# Minibinder design against a halobacterial CBS domain-containing protein

Target, a CBS domain-containing protein from Halobacteria (possibly a single domain of it): MMDIFVARLMSSDVRTVSPDTLVENAAQIMLEHDIGSVVVVDEENQLVGILTTTDFVKIVAEQKPKDQTPVSKYMSTNCITASAQDSIEDVAHSMIEHGFHHMPVVNDEEGVIGMITTTDLTAYLSDSSSVSISN

Starting design, an 86-residue minibinder: SEYEKVMKKLEKILKEWTDDEDDRKFLFKLFEKFAEEGFDPLDILIIFKFAKEDGMSPEKFKELVKYLIEMKREYDYDNYNIKIKQ

Computed backbone of the complex, before any changes:
Amino acid sequence: MMDIFVARLMSSDVRTVSPDTLVENAAQIMLEHDIGSVVVVDEENQLVGILTTTDFVKIVAEQKPKDQTPVSKYMSTNCITASAQDSIEDVAHSMIEHGFHHMPVVNDEEGVIGMITTTDLTAYLSDSSSVSISN
Amino acid sequence: SEYEKVMKKLEKILKEWTDDEDDRKFLFKLFEKFAEEGFDPLDILIIFKFAKEDGMSPEKFKELVKYLIEMKREYDYDNYNIKIKQ
């Protein structure tokens, strides 16, 4: 079977923010654009971190003032990344092995160029007439 | 209105989360309980989005909501005690 590459499924309309962007603004971006993460980049578009809806569980639990708290305080800096030329099978395996739901797509020259998520993989597979059964 | 915006986003999240209308009614009641505890609607929507993305069952999500409410109540209690001690 022919490999399907990250470039085919990745979102190239990735939303990036700076480390000093406030958590409130990141939340607004996530809700307005219907995305589960924002990528944190430096001035050269190089990956610094990722802030996800998972991180908001902690933010809400800690009752921090979201209009005074930068994303850098809560973002994950231990990011596993993908290349546009990676197979989606390898990415799916990496997501399962490490428990990640979001992988920034990067290259050396441009920095962050996209994002691939478990939602992207699930949306692709839904064309195969899968049925979800809740127990 | 801001209420209508929040409800529209909530309805989209619930429809994407489950096809079961009873589950959506249960989850909507959890939203109302969150709001009654004084959480910012944006925070509530993000937590619902998290749970949907996680594929969380409504029962497991109820436990998460309970945890977050307990943390907020503990925070409110601590701030009251600090103010009294001053």

The site is a largely helical, hydrophobic surface formed by the target's Ala27, Met30, Leu31, Thr53, Thr54, Phe56, Val57, Val60 and Ala61. Loops bearing Asp34, Ile35, Gln63 and Lys66 flank it. The binder lays helix 3 across this surface, with helices 1 and 4 at the edges.

All structures and binding changes here come from computation, not experiment. Each variant is built on the best design so far, the current lead, and compared with it.

## 1. K9R + E53L + Y67H

K9R + E53L + Y67H is a poorer predicted binder than the starting design. In that design, binder Lys9 hydrogen-bonds to the backbone of target Leu31, binder Glu53 hydrogen-bonds to target Thr53, and binder Tyr67 grazes target Ala61. Leucine cannot make the glutamate's bond, which may contribute, but the variant's placement is too uncertain to tell.

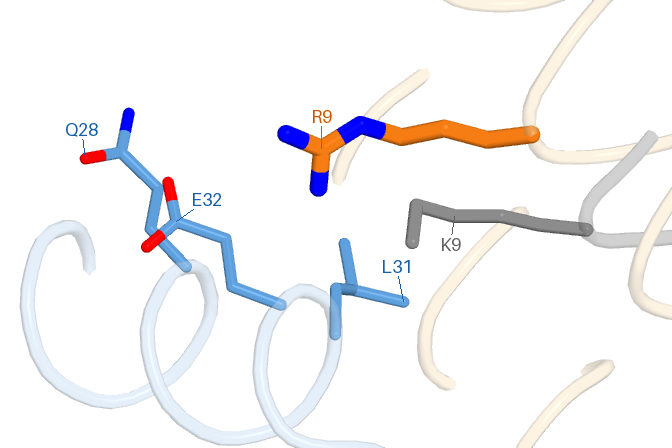
K9R near target Gln28, Leu31 and Glu32, with the old side chain gray, the new one orange and target residues blue. Here and below, any dashes link polar atoms that lie close in one sampled model; only those that persist from model to model count as bonds in the text.

## 2. I47K + L64H

Predicted binding is much weaker with I47K + L64H, and no reliable docking emerges. Binder Ile47, on helix 3, rests against target Val57 and Val60, while binder Leu64 only brushes Val57. The valines offer a lysine nothing to offset its charge, a plausible cause, though the histidine may share the blame.

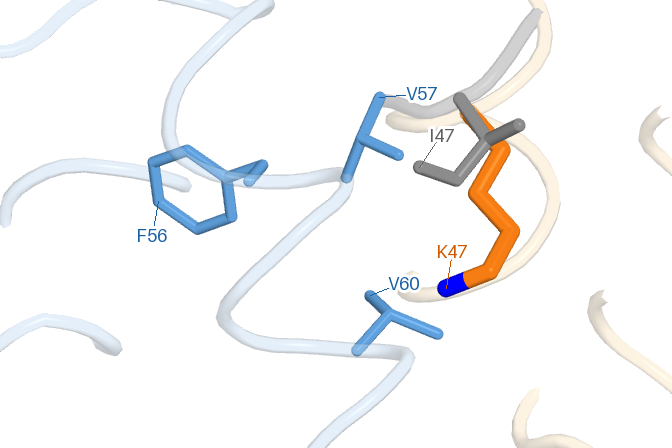
I47K overlaid on the earlier design's pose, beside target Phe56, Val57 and Val60.

## 3. I46T + Y67D

I46T + Y67D is predicted to destabilize the complex severely, leaving its arrangement unresolved. Binder Ile46 sits at the heart of the interface, among target Ala27, Met30, Leu31, Thr53 and Phe56. The smaller, more polar threonine probably fits this hydrophobic hollow poorly. Aspartate at binder position 67 also brings a charge near target Ala61.

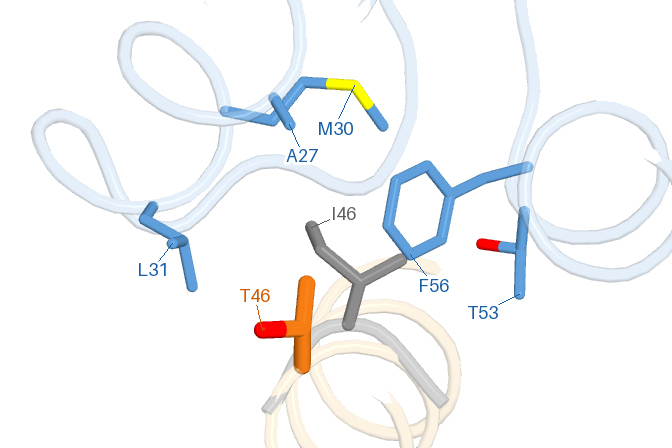
I46T among target Ala27, Met30, Leu31, Thr53 and Phe56.

## 4. I46F + E53Q

With I46F + E53Q, predicted binding is weaker. Phenylalanine keeps binder position 46 hydrophobic, but its ring may be too bulky for the space between target Met30, Leu31 and Phe56. Glutamine removes the charge from the binder residue bonded to target Thr53. Without a dependable model of the complex, neither effect can be singled out.

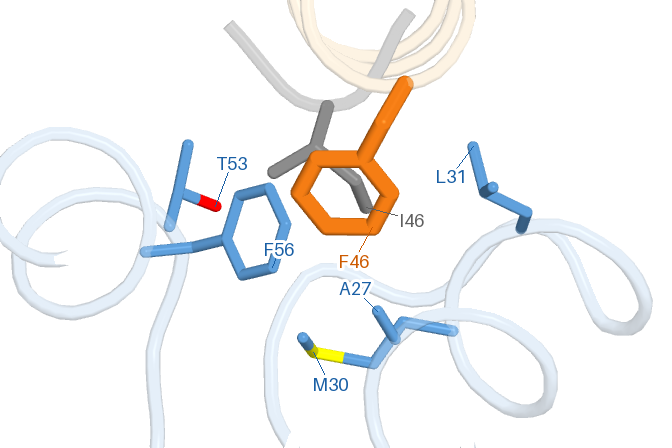
I46F surrounded by target Ala27, Met30, Leu31, Thr53 and Phe56.

## 5. K49M + F50H

K49M + F50H is a much better predicted binder and becomes the current lead. Binder Lys49 forms a salt bridge with target Asp34 and lies against Ile35 and Thr53; Met49 instead settles against target Leu31 and Thr53. Binder His50 keeps the phenylalanine's packing with target Thr53, Thr54 and Val57, and adds a hydrogen bond to Thr54. Elsewhere, binder Lys9 gains a salt bridge to target Asp34, and binder Tyr67 closes on target Ala61.

Methionine seems suited to the leucine's nonpolar surface, and a polar ring to the threonine hydroxyls, though the credit belongs to the pair.

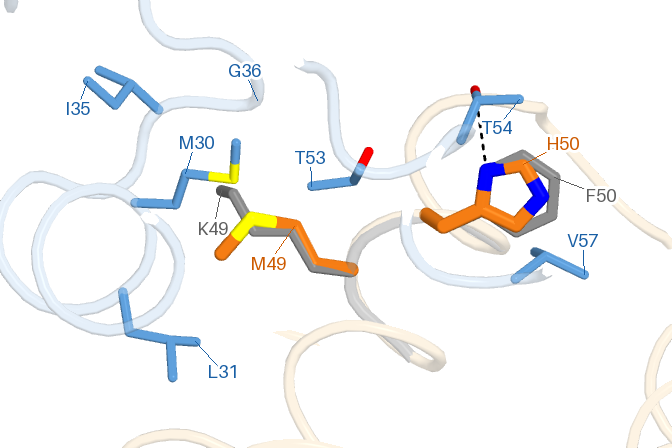
K49M and F50H with target Met30, Leu31, Ile35, Gly36, Thr53, Thr54 and Val57.

## 6. K9R + L42V + E53K

K9R + L42V + E53K leaves predicted binding essentially unchanged, so the current lead stays. Binder Arg9 lies against target Leu31 without the lysine's polar bonds, and binder Val42 hardly reaches Leu31. Binder Lys53 trades the bond to target Thr53 for a salt bridge and backbone hydrogen bond with Asp34, plus packing on Ile35 and Gly36. Binder His50 shifts its bond from target Thr54 to Thr53. The gains and losses may simply cancel.

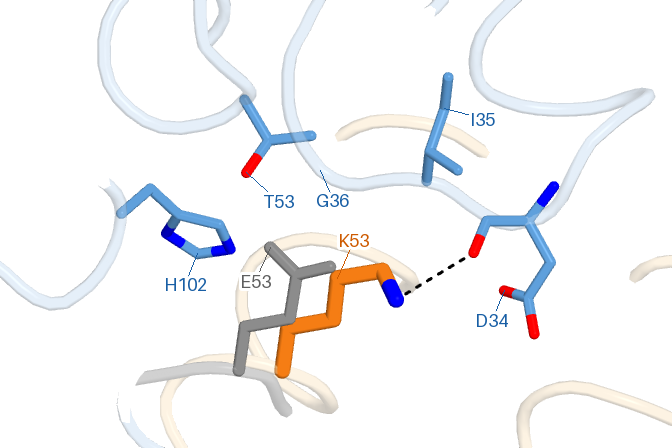
E53K near target Asp34, Ile35, Gly36, Thr53 and His102.

## 7. A35K + I47V + M49Q

Predicted binding is far weaker for A35K + I47V + M49Q, which finds no settled position on the target. Binder Ala35, on helix 2, has no lasting target contact. Valine shortens binder position 47 beside target Val57 and Val60, and glutamine puts a polar amide where binder Met49 meets target Leu31. Losing that nonpolar contact is one plausible cause among several.

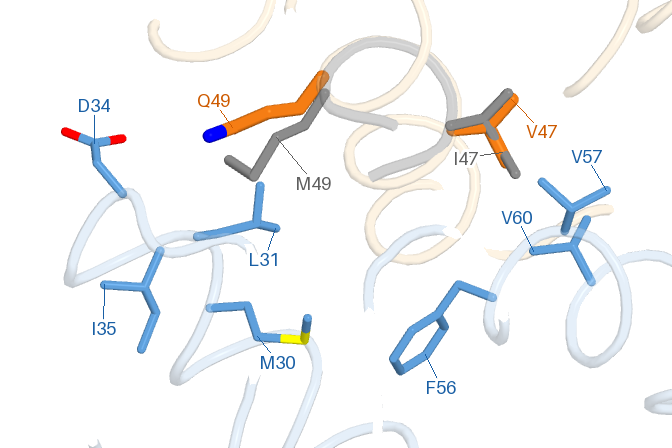
M49Q and I47V with target Met30, Leu31, Asp34, Ile35, Phe56, Val57 and Val60.

## 8. K12F + D40E + E53D

K12F + D40E + E53D is about as good a predicted binder as the current lead and is not kept. Binder Phe12 rests on target Asp34 in place of the lysine's salt bridge. Binder Glu40 loses the aspartate's faint contact with target Lys66, and the shorter binder Asp53 no longer bonds to target Thr53. These polar contacts appear dispensable here, although new packing of binder Lys9 on target Leu31 and binder Leu42 on target Glu24 may compensate.

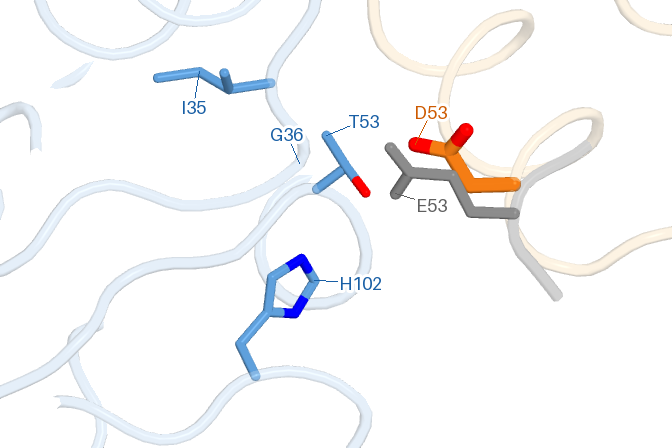
E53D beside target Ile35, Gly36, Thr53 and His102.

## 9. I46E + L64K

I46E + L64K is predicted to destabilize the complex greatly, and the binder cannot be placed with confidence. Glutamate would bury a charge in the target hollow lined by Met30, Leu31 and Phe56, while lysine brings another near target Val57. Threonine, phenylalanine and glutamate at binder position 46 have all appeared in losing variants. That suggests a need for aliphatic character and a close fit, though none was tested alone.

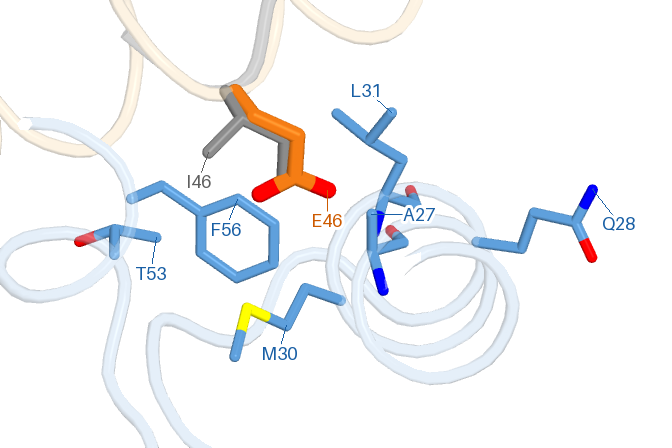
I46E overlaid on the earlier design's pose, among target Ala27, Gln28, Met30, Leu31, Thr53 and Phe56.

## 10. D54A + L68F

D54A + L68F is a much poorer predicted binder, with no trustworthy bound structure. Binder Asp54 has no persistent target contact, whereas binder Leu68, on helix 4, fits against target Val60 and Ala61. A rigid aromatic ring may crowd that patch, although an indirect cost of removing the aspartate remains possible.

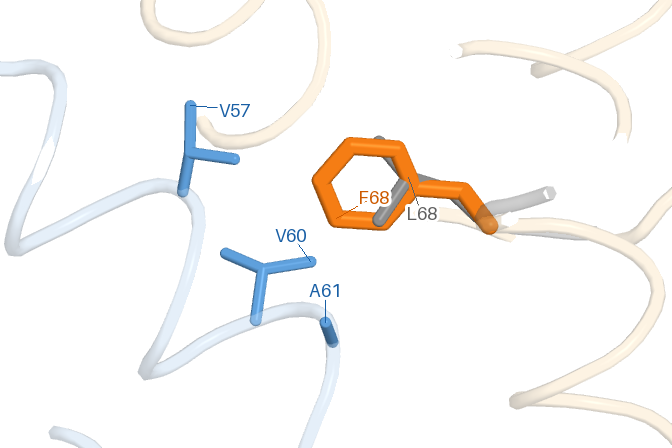
L68F facing target Val57, Val60 and Ala61.

## 11. F39M + L42I

Predicted binding is weaker with F39M + L42I. Binder Phe39, in a loop, covers target Val60, but methionine only skims Val60 and Gln63. Binder Ile42 retains the leucine's contact with target Leu31. Losing the ring's broad nonpolar face therefore looks the likelier cause.

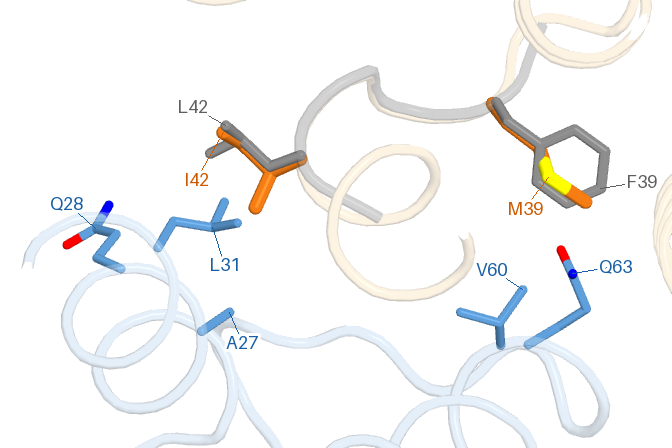
L42I and F39M with target Ala27, Gln28, Leu31, Val60 and Gln63.

## 12. I47T + E53K

I47T + E53K is predicted to destabilize the complex markedly. Binder Thr47 loses target Val57 and scarcely meets Val60. Binder Lys53 again engages target Asp34, Ile35 and Gly36, while binder Lys9 and Lys12 lose their salt bridges to Asp34. Since E53K was tolerated in variant 6, suspicion falls mainly on the threonine's hydroxyl beside a nonpolar patch.

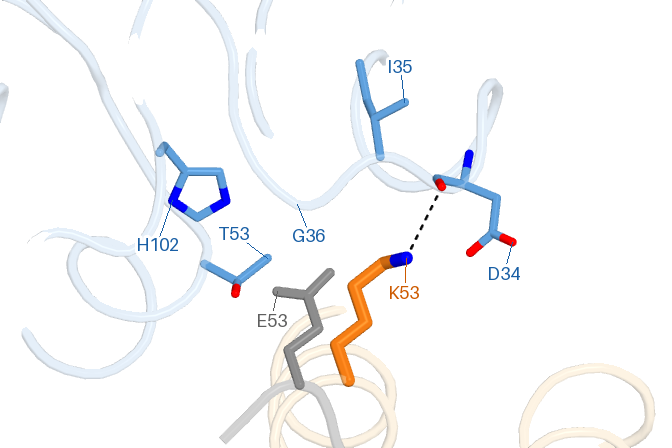
E53K with target Asp34, Ile35, Gly36, Thr53 and His102.

## 13. K12N + I47L + E53Q

For K12N + I47L + E53Q, predicted binding is much weaker. Binder Asn12 gives up the salt bridge with target Asp34, and binder Gln53 the hydrogen bond with target Thr53, but variant 8 lost both without harm. Binder Leu47 still meets target Val57 and Val60, while neighboring binder His50 loses Val57. Leucine's different branching may disturb the fit, though the contacts hardly explain so large a drop.

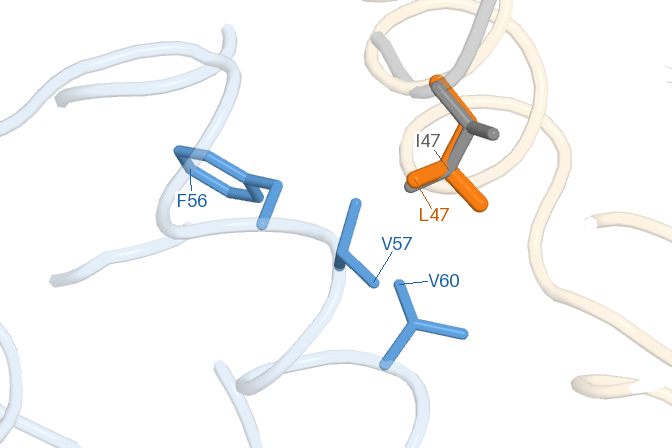
I47L against target Phe56, Val57 and Val60.

## 14. I47V + D54E + M71K

I47V + D54E + M71K is predicted to stabilize the complex and becomes the current lead, retaining Met49 and His50. Binder Glu54, longer than the aspartate, reaches target His101 with a new hydrogen bond. Binder Val47 touches target Val57 and Val60 more lightly than isoleucine, and binder Lys71, like the methionine, remains peripheral near target Ala61. Binder Asp43 gains packing on target Phe56, and binder His50 bonds to target Thr53.

The His101 bond is an attractive explanation, but it is not isolated. Valine's presence here also suggests that I47V alone does not account for variant 7.

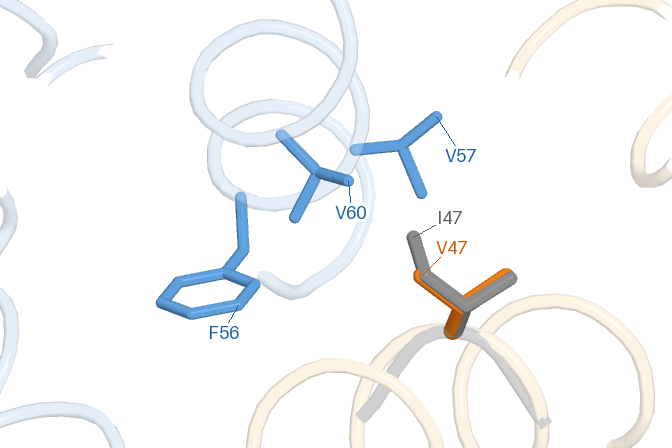
I47V beside target Phe56, Val57 and Val60.

## 15. V47I + L64P

V47I + L64P is a poorer predicted binder than the current lead. Restoring binder Ile47 does not restore close packing on target Val57 and Val60, and binder Pro64 loses the leucine's slight contact with Val57. Proline lacks a backbone NH and may distort helix 4, so this comparison does not establish that valine beats isoleucine.

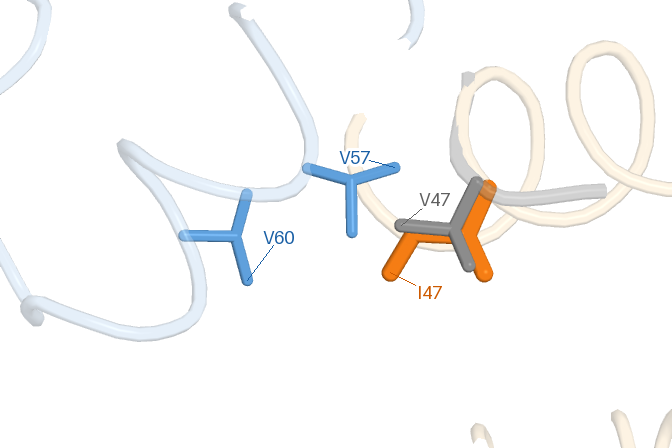
V47I next to target Val57 and Val60.

## 16. V47S + E53K + K72R

Predicted binding is far weaker with V47S + E53K + K72R, and the docking becomes uncertain. In the current lead, binder Glu53 lightly touches target His101 and His102, and binder Lys72 lies against target Gln63. Either replacement could matter. Serine at binder position 47, however, follows lysine and threonine in suggesting that polar groups fare badly beside target Val57 and Val60.

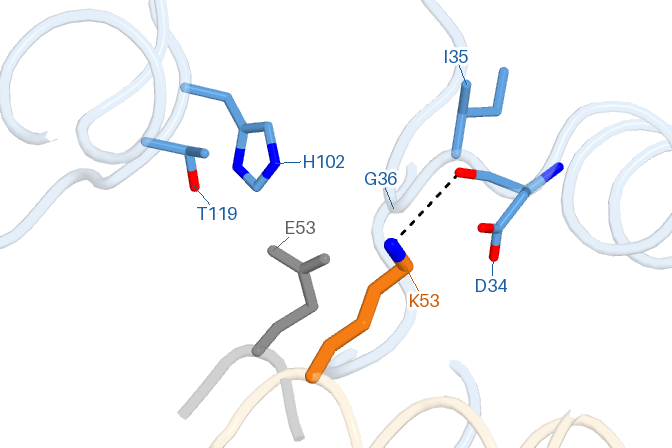
E53K near target Asp34, Ile35, Gly36, His102 and Thr119.

## 17. L42A + Y67I + L68M

L42A + Y67I + L68M is predicted to destabilize the complex. Binder Ala42 is too short to do more than graze target Leu31, from which binder Lys9 and Met49 also lose their packing. Binder Ile67 drops the tyrosine's marginal contact with target Ala61. Binder Met68 keeps target Val60 and Ala61 and adds Val57, so uncovering Leu31 seems the more likely cost.

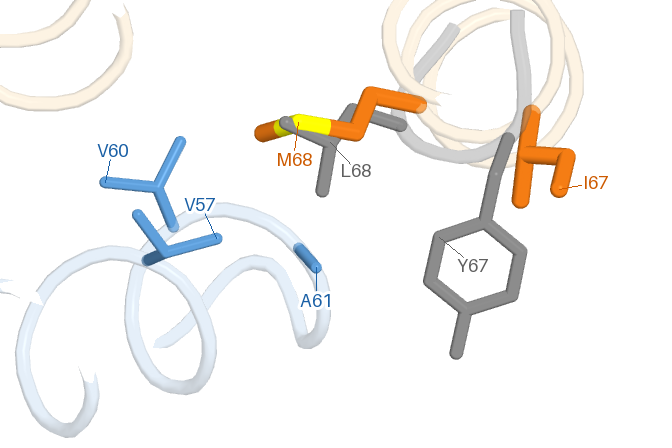
L68M and Y67I with target Val57, Val60 and Ala61.

## 18. D43M + L68W + K72S

D43M + L68W + K72S is a far poorer predicted binder, with no well-defined binding mode. Binder Asp43 lies against target Phe56 and Val60 and forms a salt bridge with Lys66, which methionine cannot make. Tryptophan at binder position 68 may crowd target Val60 and Ala61, as suspected for phenylalanine. Serine shortens the binder side chain that reaches target Gln63. Any of these could contribute.

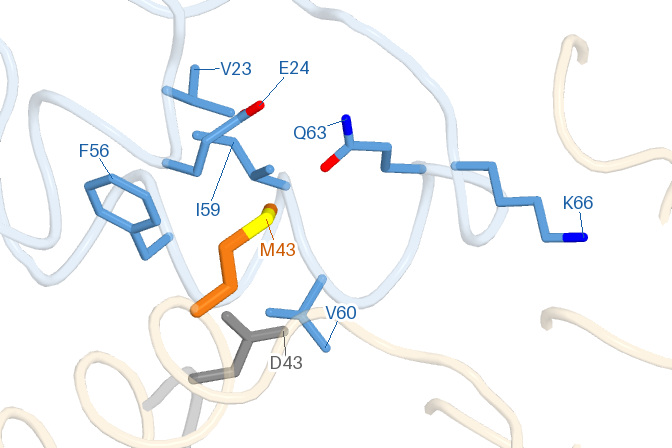
D43M among target Val23, Glu24, Phe56, Ile59, Val60, Gln63 and Lys66.

## The final design

Variant 14 is the best overall, carrying I47V + K49M + F50H + D54E + M71K. Its predicted binding is much stronger than the starting design's, and its interface is modelled with confidence.

Final sequence: SEYEKVMKKLEKILKEWTDDEDDRKFLFKLFEKFAEEGFDPLDILIVFMHAKEEGMSPEKFKELVKYLIEKKREYDYDNYNIKIKQ

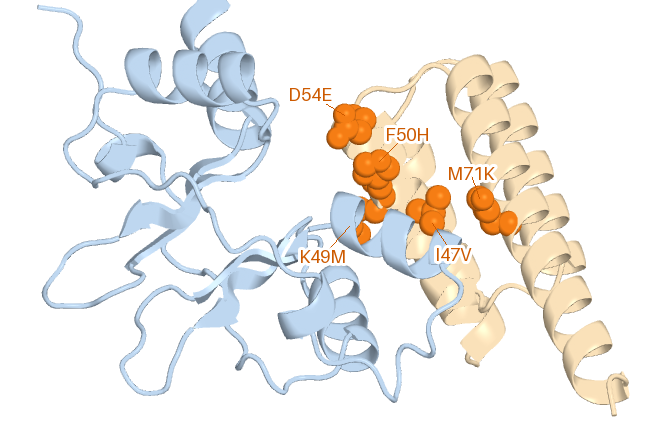
The final complex, with the target pale blue, the binder pale orange and side chains that differ from the start as orange spheres.

## What this target wants

The predictions favor a closely fitted aliphatic center, although every preference is inferred from combined mutations. Binder Ile46 fills the target hollow around Met30, Leu31 and Phe56, while binder Leu42, Leu45 and Met49 cover target Leu31. Around target Val57, Val60 and Ala61, the favored binder residues are valine or isoleucine at 47, an aromatic ring at 39 and leucine at 68.

At the edges, the predictions favor polar groups with a partner in reach: binder His50 at target Thr53 and Thr54, binder Glu54 at target His101, and binder Asp43 at target Lys66. Binder Lys9 and Lys12 pair with target Asp34, but those positions and binder position 53 appear more forgiving.

On the binder, the predictions argue against polar or charged residues at 46 and 47, aromatic bulk at 46 and 68, alanine at 42, and proline or polar replacements at 64.